The surface this binder covers is mostly beta strand, with a short stretch of helix and a few loops at its edges, and it mixes hydrophobic patches with charged side chains. It belongs to a DUF3211 domain-containing protein from Thermofilum sp., and the sequence here may be just one domain of that protein.

Target sequence: MQNFRLANPEALVDIYRRVAQEAAPAKNVSRGGADLRKLDEAGSNLELVITYVYKPGRFAKEKTVVAVVPVKRAENGVFVGEVGATVIRVLSMKKGNLEEEWSGSLEEAKAQLPEVVGAFEADMEALTKTLSKRS

The binder is a 77-residue miniprotein with four helices.

Starting design: MEPFSEEERELAGNPYAFMLARQFRRAMREAGGDPAARRAIRERTRAYFEEELENVSDPERRRRYRRAFERLLRAYE

Modelled complex:
Amino acid sequence: MQNFRLANPEALVDIYRRVAQEAAPAKNVSRGGADLRKLDEAGSNLELVITYVYKPGRFAKEKTVVAVVPVKRAENGVFVGEVGATVIRVLSMKKGNLEEEWSGSLEEAKAQLPEVVGAFEADMEALTKTLSKRS
Amino acid sequence: MEPFSEEERELAGNPYAFMLARQFRRAMREAGGDPAARRAIRERTRAYFEEELENVSDPERRRRYRRAFERLLRAYE
């Protein structure tokens, strides 16, 4: 998976929205959208978070799955999305507390959540291609 | 898969806000008419939601999310 680069990371949310609108449907997976979160006050360490809603079967509970892509400012001021360092999180709510049911690398998640990882990989390929053309 | 409500669609860009909204609706349905449970659910959900808003990088998205969340809360008053 190729990293992506851009000067203005706030553009990621709208670019992802376009990518998701044009994406092929994924079995058992709905795309919820994306947001950009800041991890520090300086805004040098960001996360692109992408929501997938996953329901693998009739008796399985629906799960909120988050792809967390690190987006870090390099020394030259350009932001780099480290797609290969993505963490996949399955979230739950227990007694009103947001909790992590499971997390893992893309490789680990491929075994557990193949439909979600497939959708994520397609989305990142499309997003990276879009950003390459704009530069 | 359960359809998204309007508020959930507005919050779905942020997985943490989205999950809070979906679980809030479920918890309120399960609480029924118990006013103490309903107050506790609203207060807890608001606290978590405001904490997540601090992490959202764009002020305009924060305002949109807050408006959607407040509509959700009013629907269950």
């Amino acid at each position: 998976m190729q990293n992506f680069r851009l000067a203005n990371p706030e553009a990621l949310v709208d670019i992802y929205r376009r990518v998701a609108q044009e994406a092929a449907p994924a079995k058992n997976v709905s795309r919820g959208g994306a947001d950009l979160r800041k991890l520090d006050e300086a805004g040098s360490n960001l996360e692109l978070v992408i929501t997938y809603v996953y329901k693998p079967g009739r008796f399985a509970k629906e799960k909120t799955v988050v792809a967390v892509v690190p987006v870090k400012r390099a020394e030259n001021g350009v932001f780099v999305g480290e797609v290969g360092a993505t963490v996949i999180r399955v979230l739950s709510m227990k007694k009103g507390n947001l909790e992590e049911e499971w997390s893992g690398s893309l490789e680990e998640a491929k075994a557990q959540l193949p439909e979600v990882v497939g959708a994520f990989e397609a989305d990142m390929e499309a997003l990276t291609k879009t950003l390459s053309k704009r530069s | 898969m359960e359809p998204f409500s309007e508020e959930e669609r507005e919050l779905a860009g942020n997985p943490y806000a989205f999950m809070l909204a979906r679980q809030f609706r479920r918890a309120m349905r399960e609480a029924g008419g118990d006013p103490a449970a309903r107050r506790a659910i609203r207060e807890r959900t608001r606290a978590y939601f405001e904490e997540e808003l601090e992490n959202v990088s764009d002020p305009e998205r924060r305002r949109r999310y807050r408006r959607a969340f407040e509509r959700l809360l009013r629907a269950y008053e």

All structures and outcomes here are predictions from a model, and none has been checked by experiment. Each round makes a replacement in the binder and compares the result with the working design, the best one up to that point.

Problem 1. What does F4->L, in the binder's opening loop, do to the starting design?

Solution. Predicted binding is about the same, so F4 stays. The phenylalanine rests on target V53, whereas the smaller leucine only grazes target S30, R31, G32 and V53. The pose shifts: binder M1 reaches target N28 and V29, while binder G13 and N14 lose their hydrogen bonds to target D35. These changes may offset each other.

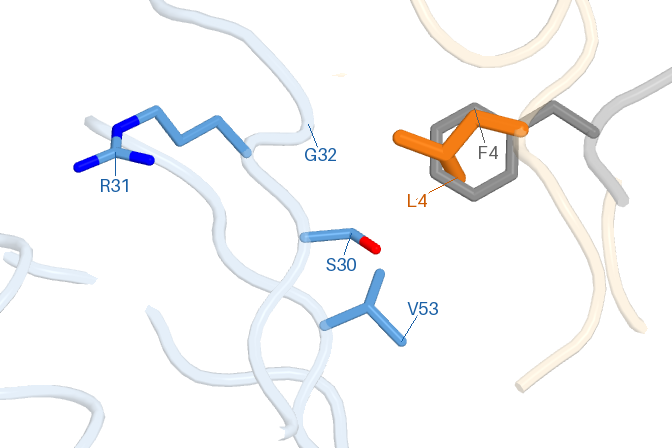
F4->L near target S30, R31, G32 and V53, with the old side chain in gray, the new one in orange and target residues in blue. Throughout, dashed lines are the polar contacts of just the one model drawn; the text goes by what most predictions agree on, which may be fewer bonds.

Problem 2. How does Q23->F in helix 2 fare?

Solution. The model sees no real difference, and Q23 is retained. Glutamine already lies against target M93. Phenylalanine keeps that contact and adds target G96, but the extra hydrophobic surface seems to bring little here.

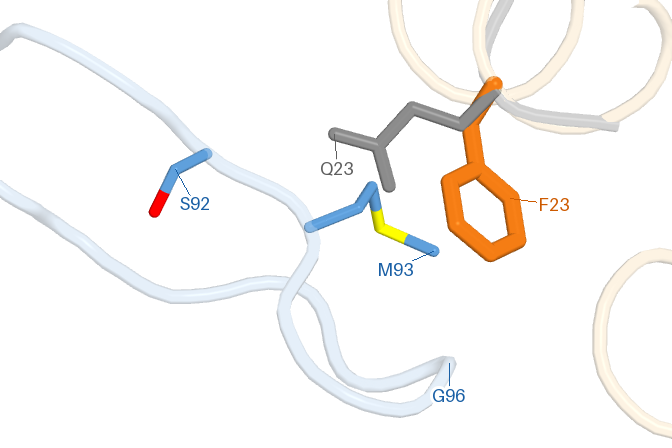
Q23->F with target S92, M93 and G96.

Problem 3. What follows from F18->V, also in helix 2?

Solution. This is a predicted loss, and it is set aside. F18 packs against target V53. With valine the model cannot place the binder reliably, so there are no new contacts to read. A short, branched side chain may fail to reach the target, and valine also suits helices less well.

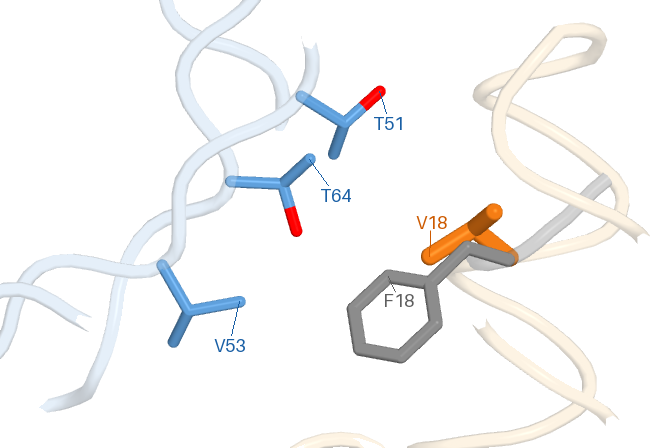
F18->V with target T51, V53 and T64.

Problem 4. What is the effect of Y16->Q near the start of helix 2?

Solution. Predicted binding holds about level, and the working design keeps Y16. Tyrosine lies against target R37, L91 and L98 and hydrogen-bonds to target R89. In a shifted pose, glutamine touches target M93 and L98 and hydrogen-bonds to the backbone of target G96 and L98. Those new bonds plausibly compensate for the missing ring.

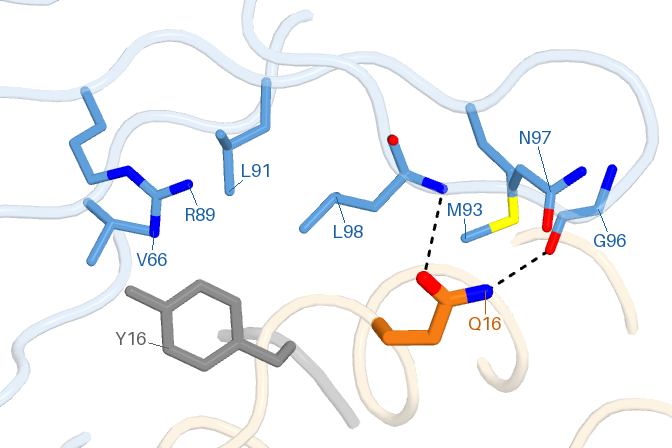
Y16->Q with target V66, R89, L91, M93, G96, N97 and L98.

Problem 5. How does M19->L, one turn further along helix 2, compare?

Solution. The variant is predicted to bind more tightly and becomes the working design. Both side chains sit against target L91, S92, M93 and L98, and elsewhere binder E2 gains a backbone hydrogen bond to target E62. The unchanged neighbors do not explain the gain, though leucine, being less flexible, may fill this hydrophobic patch at a lower entropic cost.

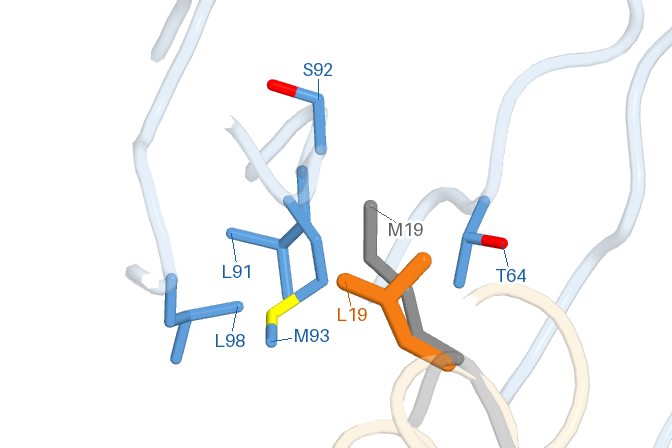
M19->L with target T64, L91, S92, M93 and L98.

Problem 6. With L19 in place, what does F4->L do?

Solution. This time it brings a predicted loss, so F4 remains. Leucine makes no lasting contact where the ring met target V53. Binder M1 also leaves target S30, V53 and K55, touching target E62 instead. Leucine seems a marginal fit in both rounds, tolerated perhaps only when the rest of the binder finds compensating contacts.

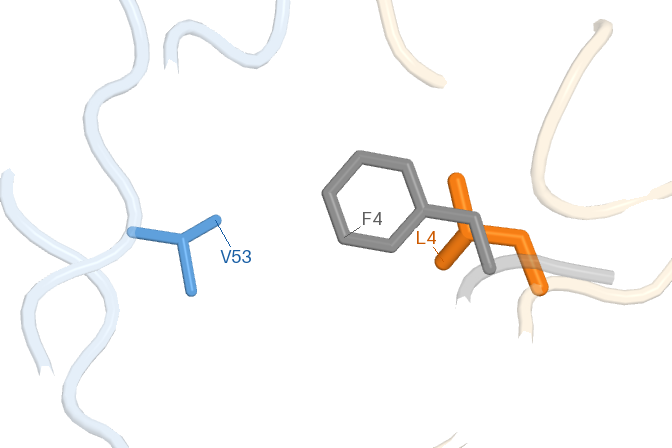
F4->L with target V53.

Problem 7. What happens with R61->K in helix 4?

Solution. The design is predicted to bind more weakly, and the replacement is dropped. Arginine forms salt bridges with target E10 and D35, packs against target V13 and hydrogen-bonds to the backbone of target L36. Lysine keeps D35 and L36 but loses E10 and V13. Its single amino group probably cannot span as many partners as arginine's broad guanidinium group.

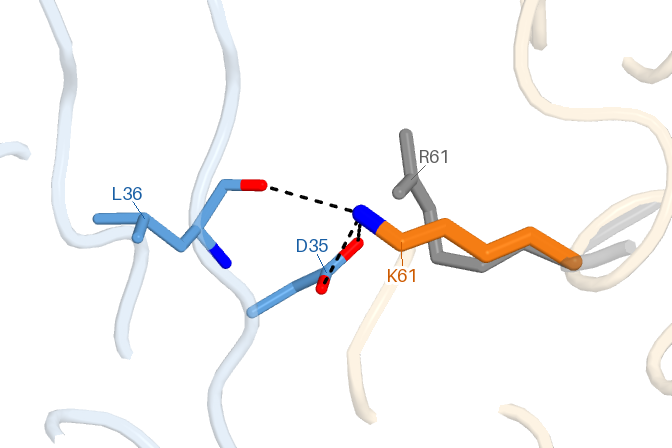
R61->K with target D35 and L36, the old binder laid onto the new pose.

Problem 8. How does F18->L in helix 2 turn out?

Solution. A large predicted loss results, and F18 stays. Leucine has no stable contact to replace the ring's packing on target V53. Since leucine suits helices well, poor helix formation cannot account for both this result and that of valine. Loss of the ring's reach and flat surface fits both.

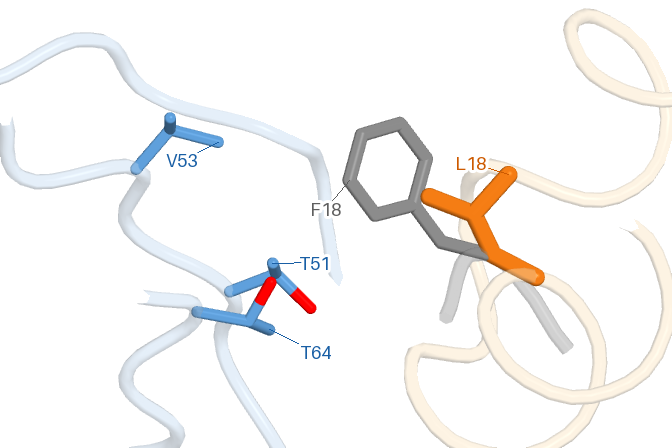
F18->L with target T51, V53 and T64.

Problem 9. What does R22->A in helix 2 do?

Solution. Predicted binding weakens, so R22 is kept. Its salt bridge with target E62 disappears, and alanine is too short to hold any contact. The opening loop loosens too, with binder M1 leaving target K55, binder E2 leaving target E62 and binder F4 leaving target V53. The salt bridge may help steady that whole end of the interface.

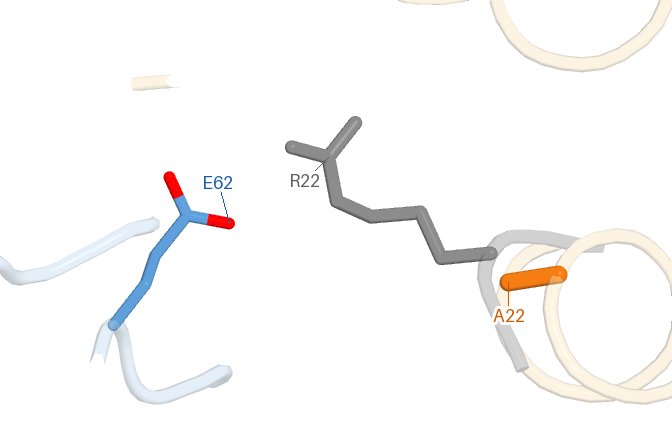
R22->A with target E62.

Problem 10. What is the result of Y16->R in helix 2?

Solution. It is a predicted loss and is not carried forward. Arginine gives up tyrosine's contacts with target R37, R89, L91 and L98, instead touching target M93 and hydrogen-bonding to the backbone of target G96 as the pose shifts. Because neutral glutamine is tolerated, a likely cause is the added positive charge at a site near target R37 and R89.

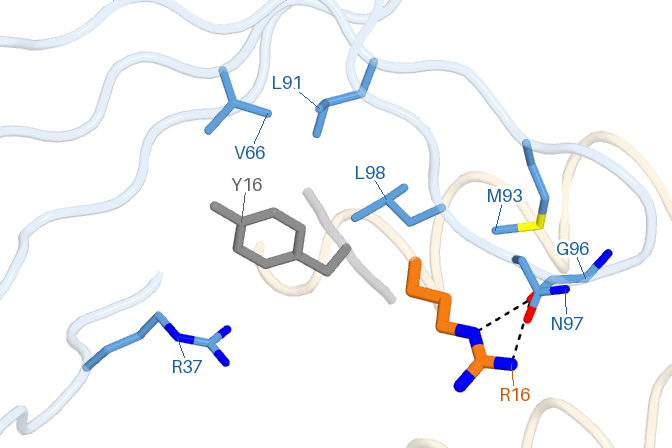
Y16->R with target R37, V66, L91, M93, G96, N97 and L98.

Problem 11. How does M1->V, at the binder's N-terminus, fare?

Solution. It gives a predicted gain and joins L19 in the working design. Methionine touches target S30, V53 and K55, while valine touches only V53. Farther away, binder G13 gains a backbone hydrogen bond to target T51, and binder S57 packs against target L36. The local contacts do not explain the gain, although a compact terminus may let the rest settle better.

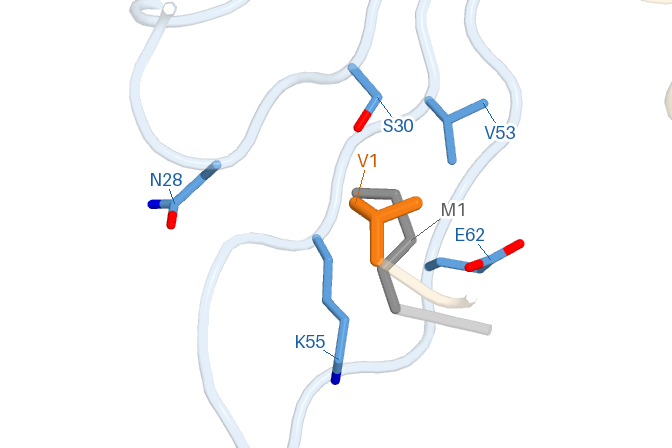
M1->V with target N28, S30, V53, K55 and E62.

Problem 12. What does R61->K do in the design carrying V1 and L19?

Solution. The predicted loss is large, and R61 stays. Lysine retains only the salt bridge with target D35, losing target E10, V13 and the L36 backbone. Binder G13 also loses its hydrogen bonds to target D35 and T51. Both lysine rounds suggest that this site needs arginine's shape and hydrogen-bond donors as well as its charge.

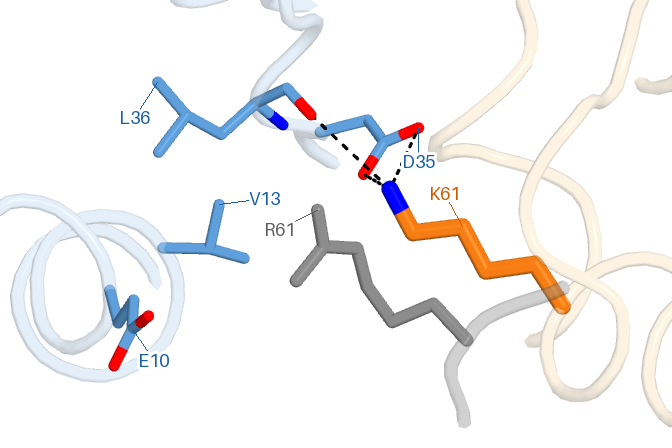
R61->K with target E10, V13, D35 and L36.

Problem 13. What comes of N55->W at the end of helix 3?

Solution. Tighter binding is predicted, and W55 enters the working design. Tryptophan preserves asparagine's packing against target R37 and its backbone hydrogen bond with target K38, and it also reaches target L39. The large ring probably helps by covering more nonpolar surface. Elsewhere, binder R26 gains a salt bridge with target E62, while binder G13 loses its bond to target T51.

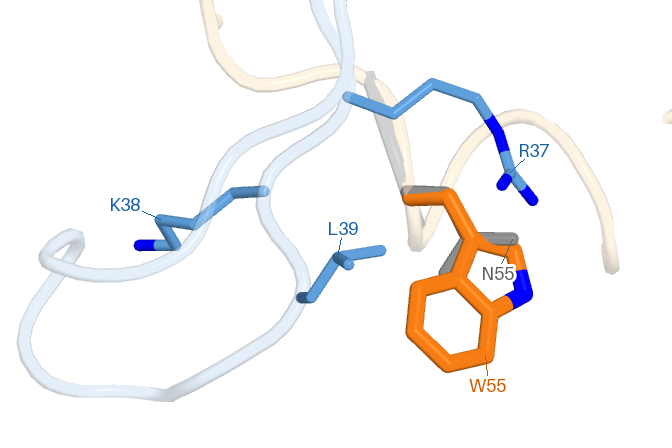
N55->W with target R37, K38 and L39.

Problem 14. What about V56->F, in the loop just after helix 3?

Solution. The variant is predicted to bind much more weakly and is discarded. Valine only brushes target D35 and L36. Phenylalanine presses against target D35, R37 and V49, but binder G13 and N14 lose their hydrogen bonds to D35. The ring probably crowds the aspartate and covers its charge without offering a polar partner.

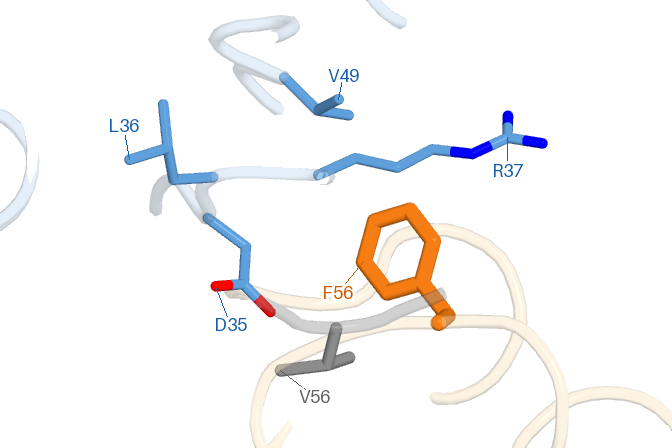
V56->F with target D35, L36, R37 and V49.

Problem 15. How does R44->F in helix 3 compare with the working design?

Solution. Predicted binding falls sharply, so R44 remains. Arginine lies against target G96 and hydrogen-bonds to its backbone. Phenylalanine still touches G96, but its side chain cannot donate a hydrogen bond, which suggests that packing alone is not enough at this target loop.

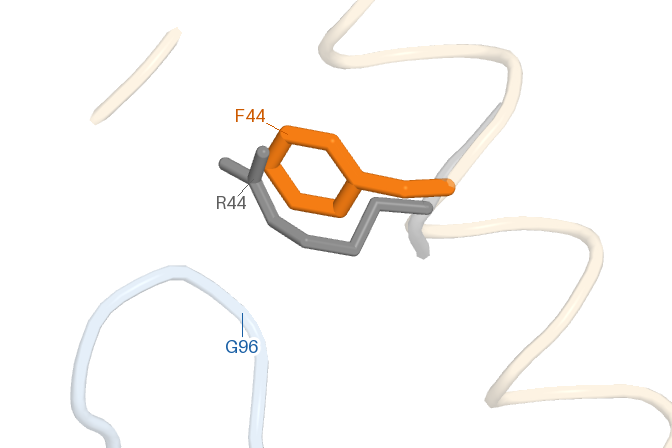
R44->F with target G96.

Problem 16. What is the effect of Y65->F in helix 4?

Solution. There is a large predicted loss, and Y65 is retained. Tyrosine packs against target D35 and hydrogen-bonds to it. Without the hydroxyl, the ring hardly meets D35. Binder N14 also loses hold of D35, and binder P15 comes off target T51. That hydroxyl appears to support the surrounding network.

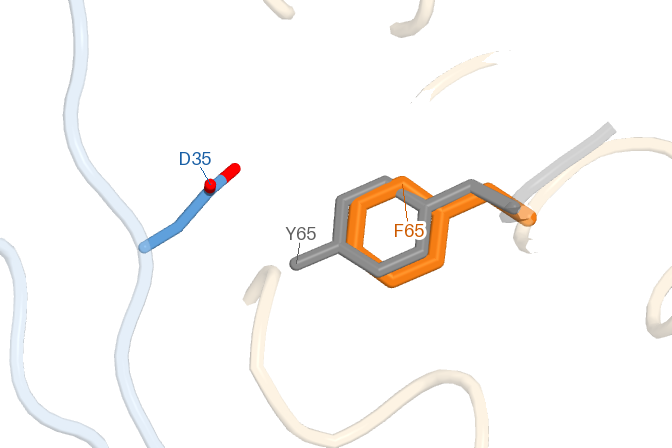
Y65->F with target D35.

Problem 17. How does R22->N in helix 2 fare?

Solution. Much weaker binding is predicted, and the replacement is rejected. The model finds no dependable pose, so the new contacts are unknown. Like alanine, asparagine is short and uncharged and cannot reproduce the salt bridge with target E62, the likely common cause of both losses.

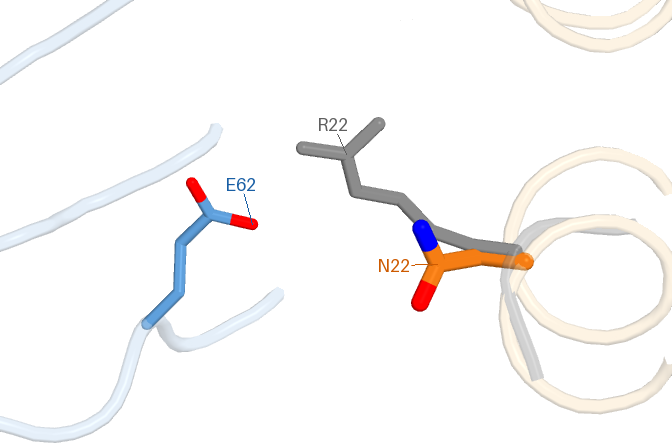
R22->N with target E62.

Problem 18. What does R44->E in helix 3 do?

Solution. The outcome is a predicted loss, leaving R44 in place. Glutamate keeps no consistent contact with the target, so both the packing and the hydrogen bond at target G96 go. Neither glutamate nor phenylalanine has a side-chain donor for a backbone carbonyl, which could explain why both fall short.

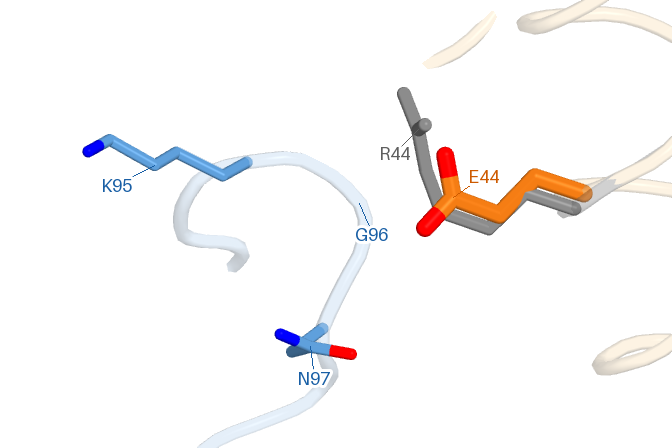
R44->E with target K95, G96 and N97.

Problem 19. What happens with Y16->K in helix 2?

Solution. The design is predicted to bind far more weakly, and Y16 stays. No trustworthy pose emerges to show what replaces tyrosine's contacts with target R37, R89, L91 and L98. With glutamine tolerated and both arginine and lysine unfavorable, repulsion from the target's arginines is a reasonable inference.

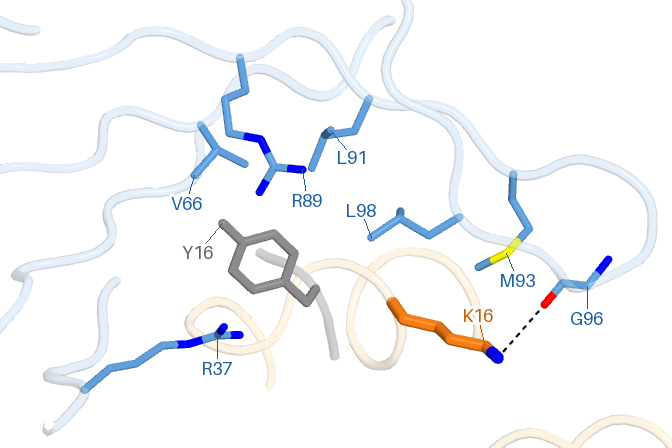
Y16->K with target R37, V66, R89, L91, M93, G96 and L98.

The best design overall is the one from round 13, which carries M1->V + M19->L + N55->W. It is predicted to bind far more tightly than the starting design, and its interface is modelled with confidence.

Final design: VEPFSEEERELAGNPYAFLLARQFRRAMREAGGDPAARRAIRERTRAYFEEELEWVSDPERRRRYRRAFERLLRAYE

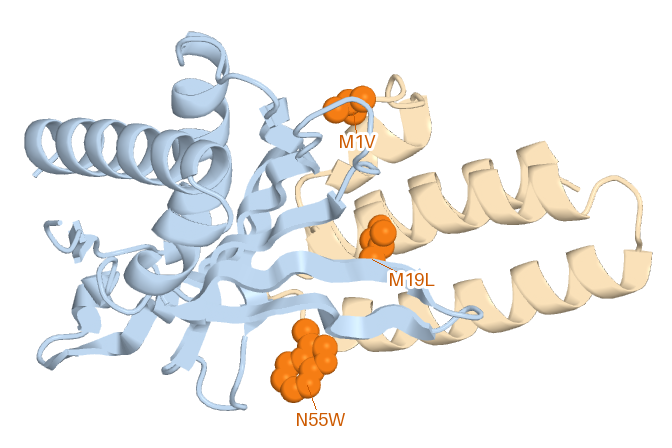
The whole final complex, with the target in pale blue, the binder in pale orange and the side chains that differ from the start as orange spheres.

Against this target, the predictions favor well-fitted hydrophobic side chains on its nonpolar patches. On the binder, that means leucine at 19 against target L91, M93 and L98, phenylalanine at 18 and preferably at 4 against target V53, a compact valine at 1, and tryptophan at 55 over target R37 and L39. Binder position 16 accepts tyrosine or glutamine, and position 23 glutamine or phenylalanine.

The predictions also favor specific partners for the target's polar groups. Binder R61 links target E10 and D35, the hydroxyl of binder Y65 bonds to target D35, binder R22 pairs with target E62, and binder R44 donates a hydrogen bond to the backbone of target G96. The changes to avoid, on this computed evidence, are a positive charge at binder position 16, a smaller aliphatic side chain at 18, a bulky ring at 56, and any replacement that strips those polar partners of their reach or their hydrogen-bond donors, even one as mild as arginine to lysine or tyrosine to phenylalanine.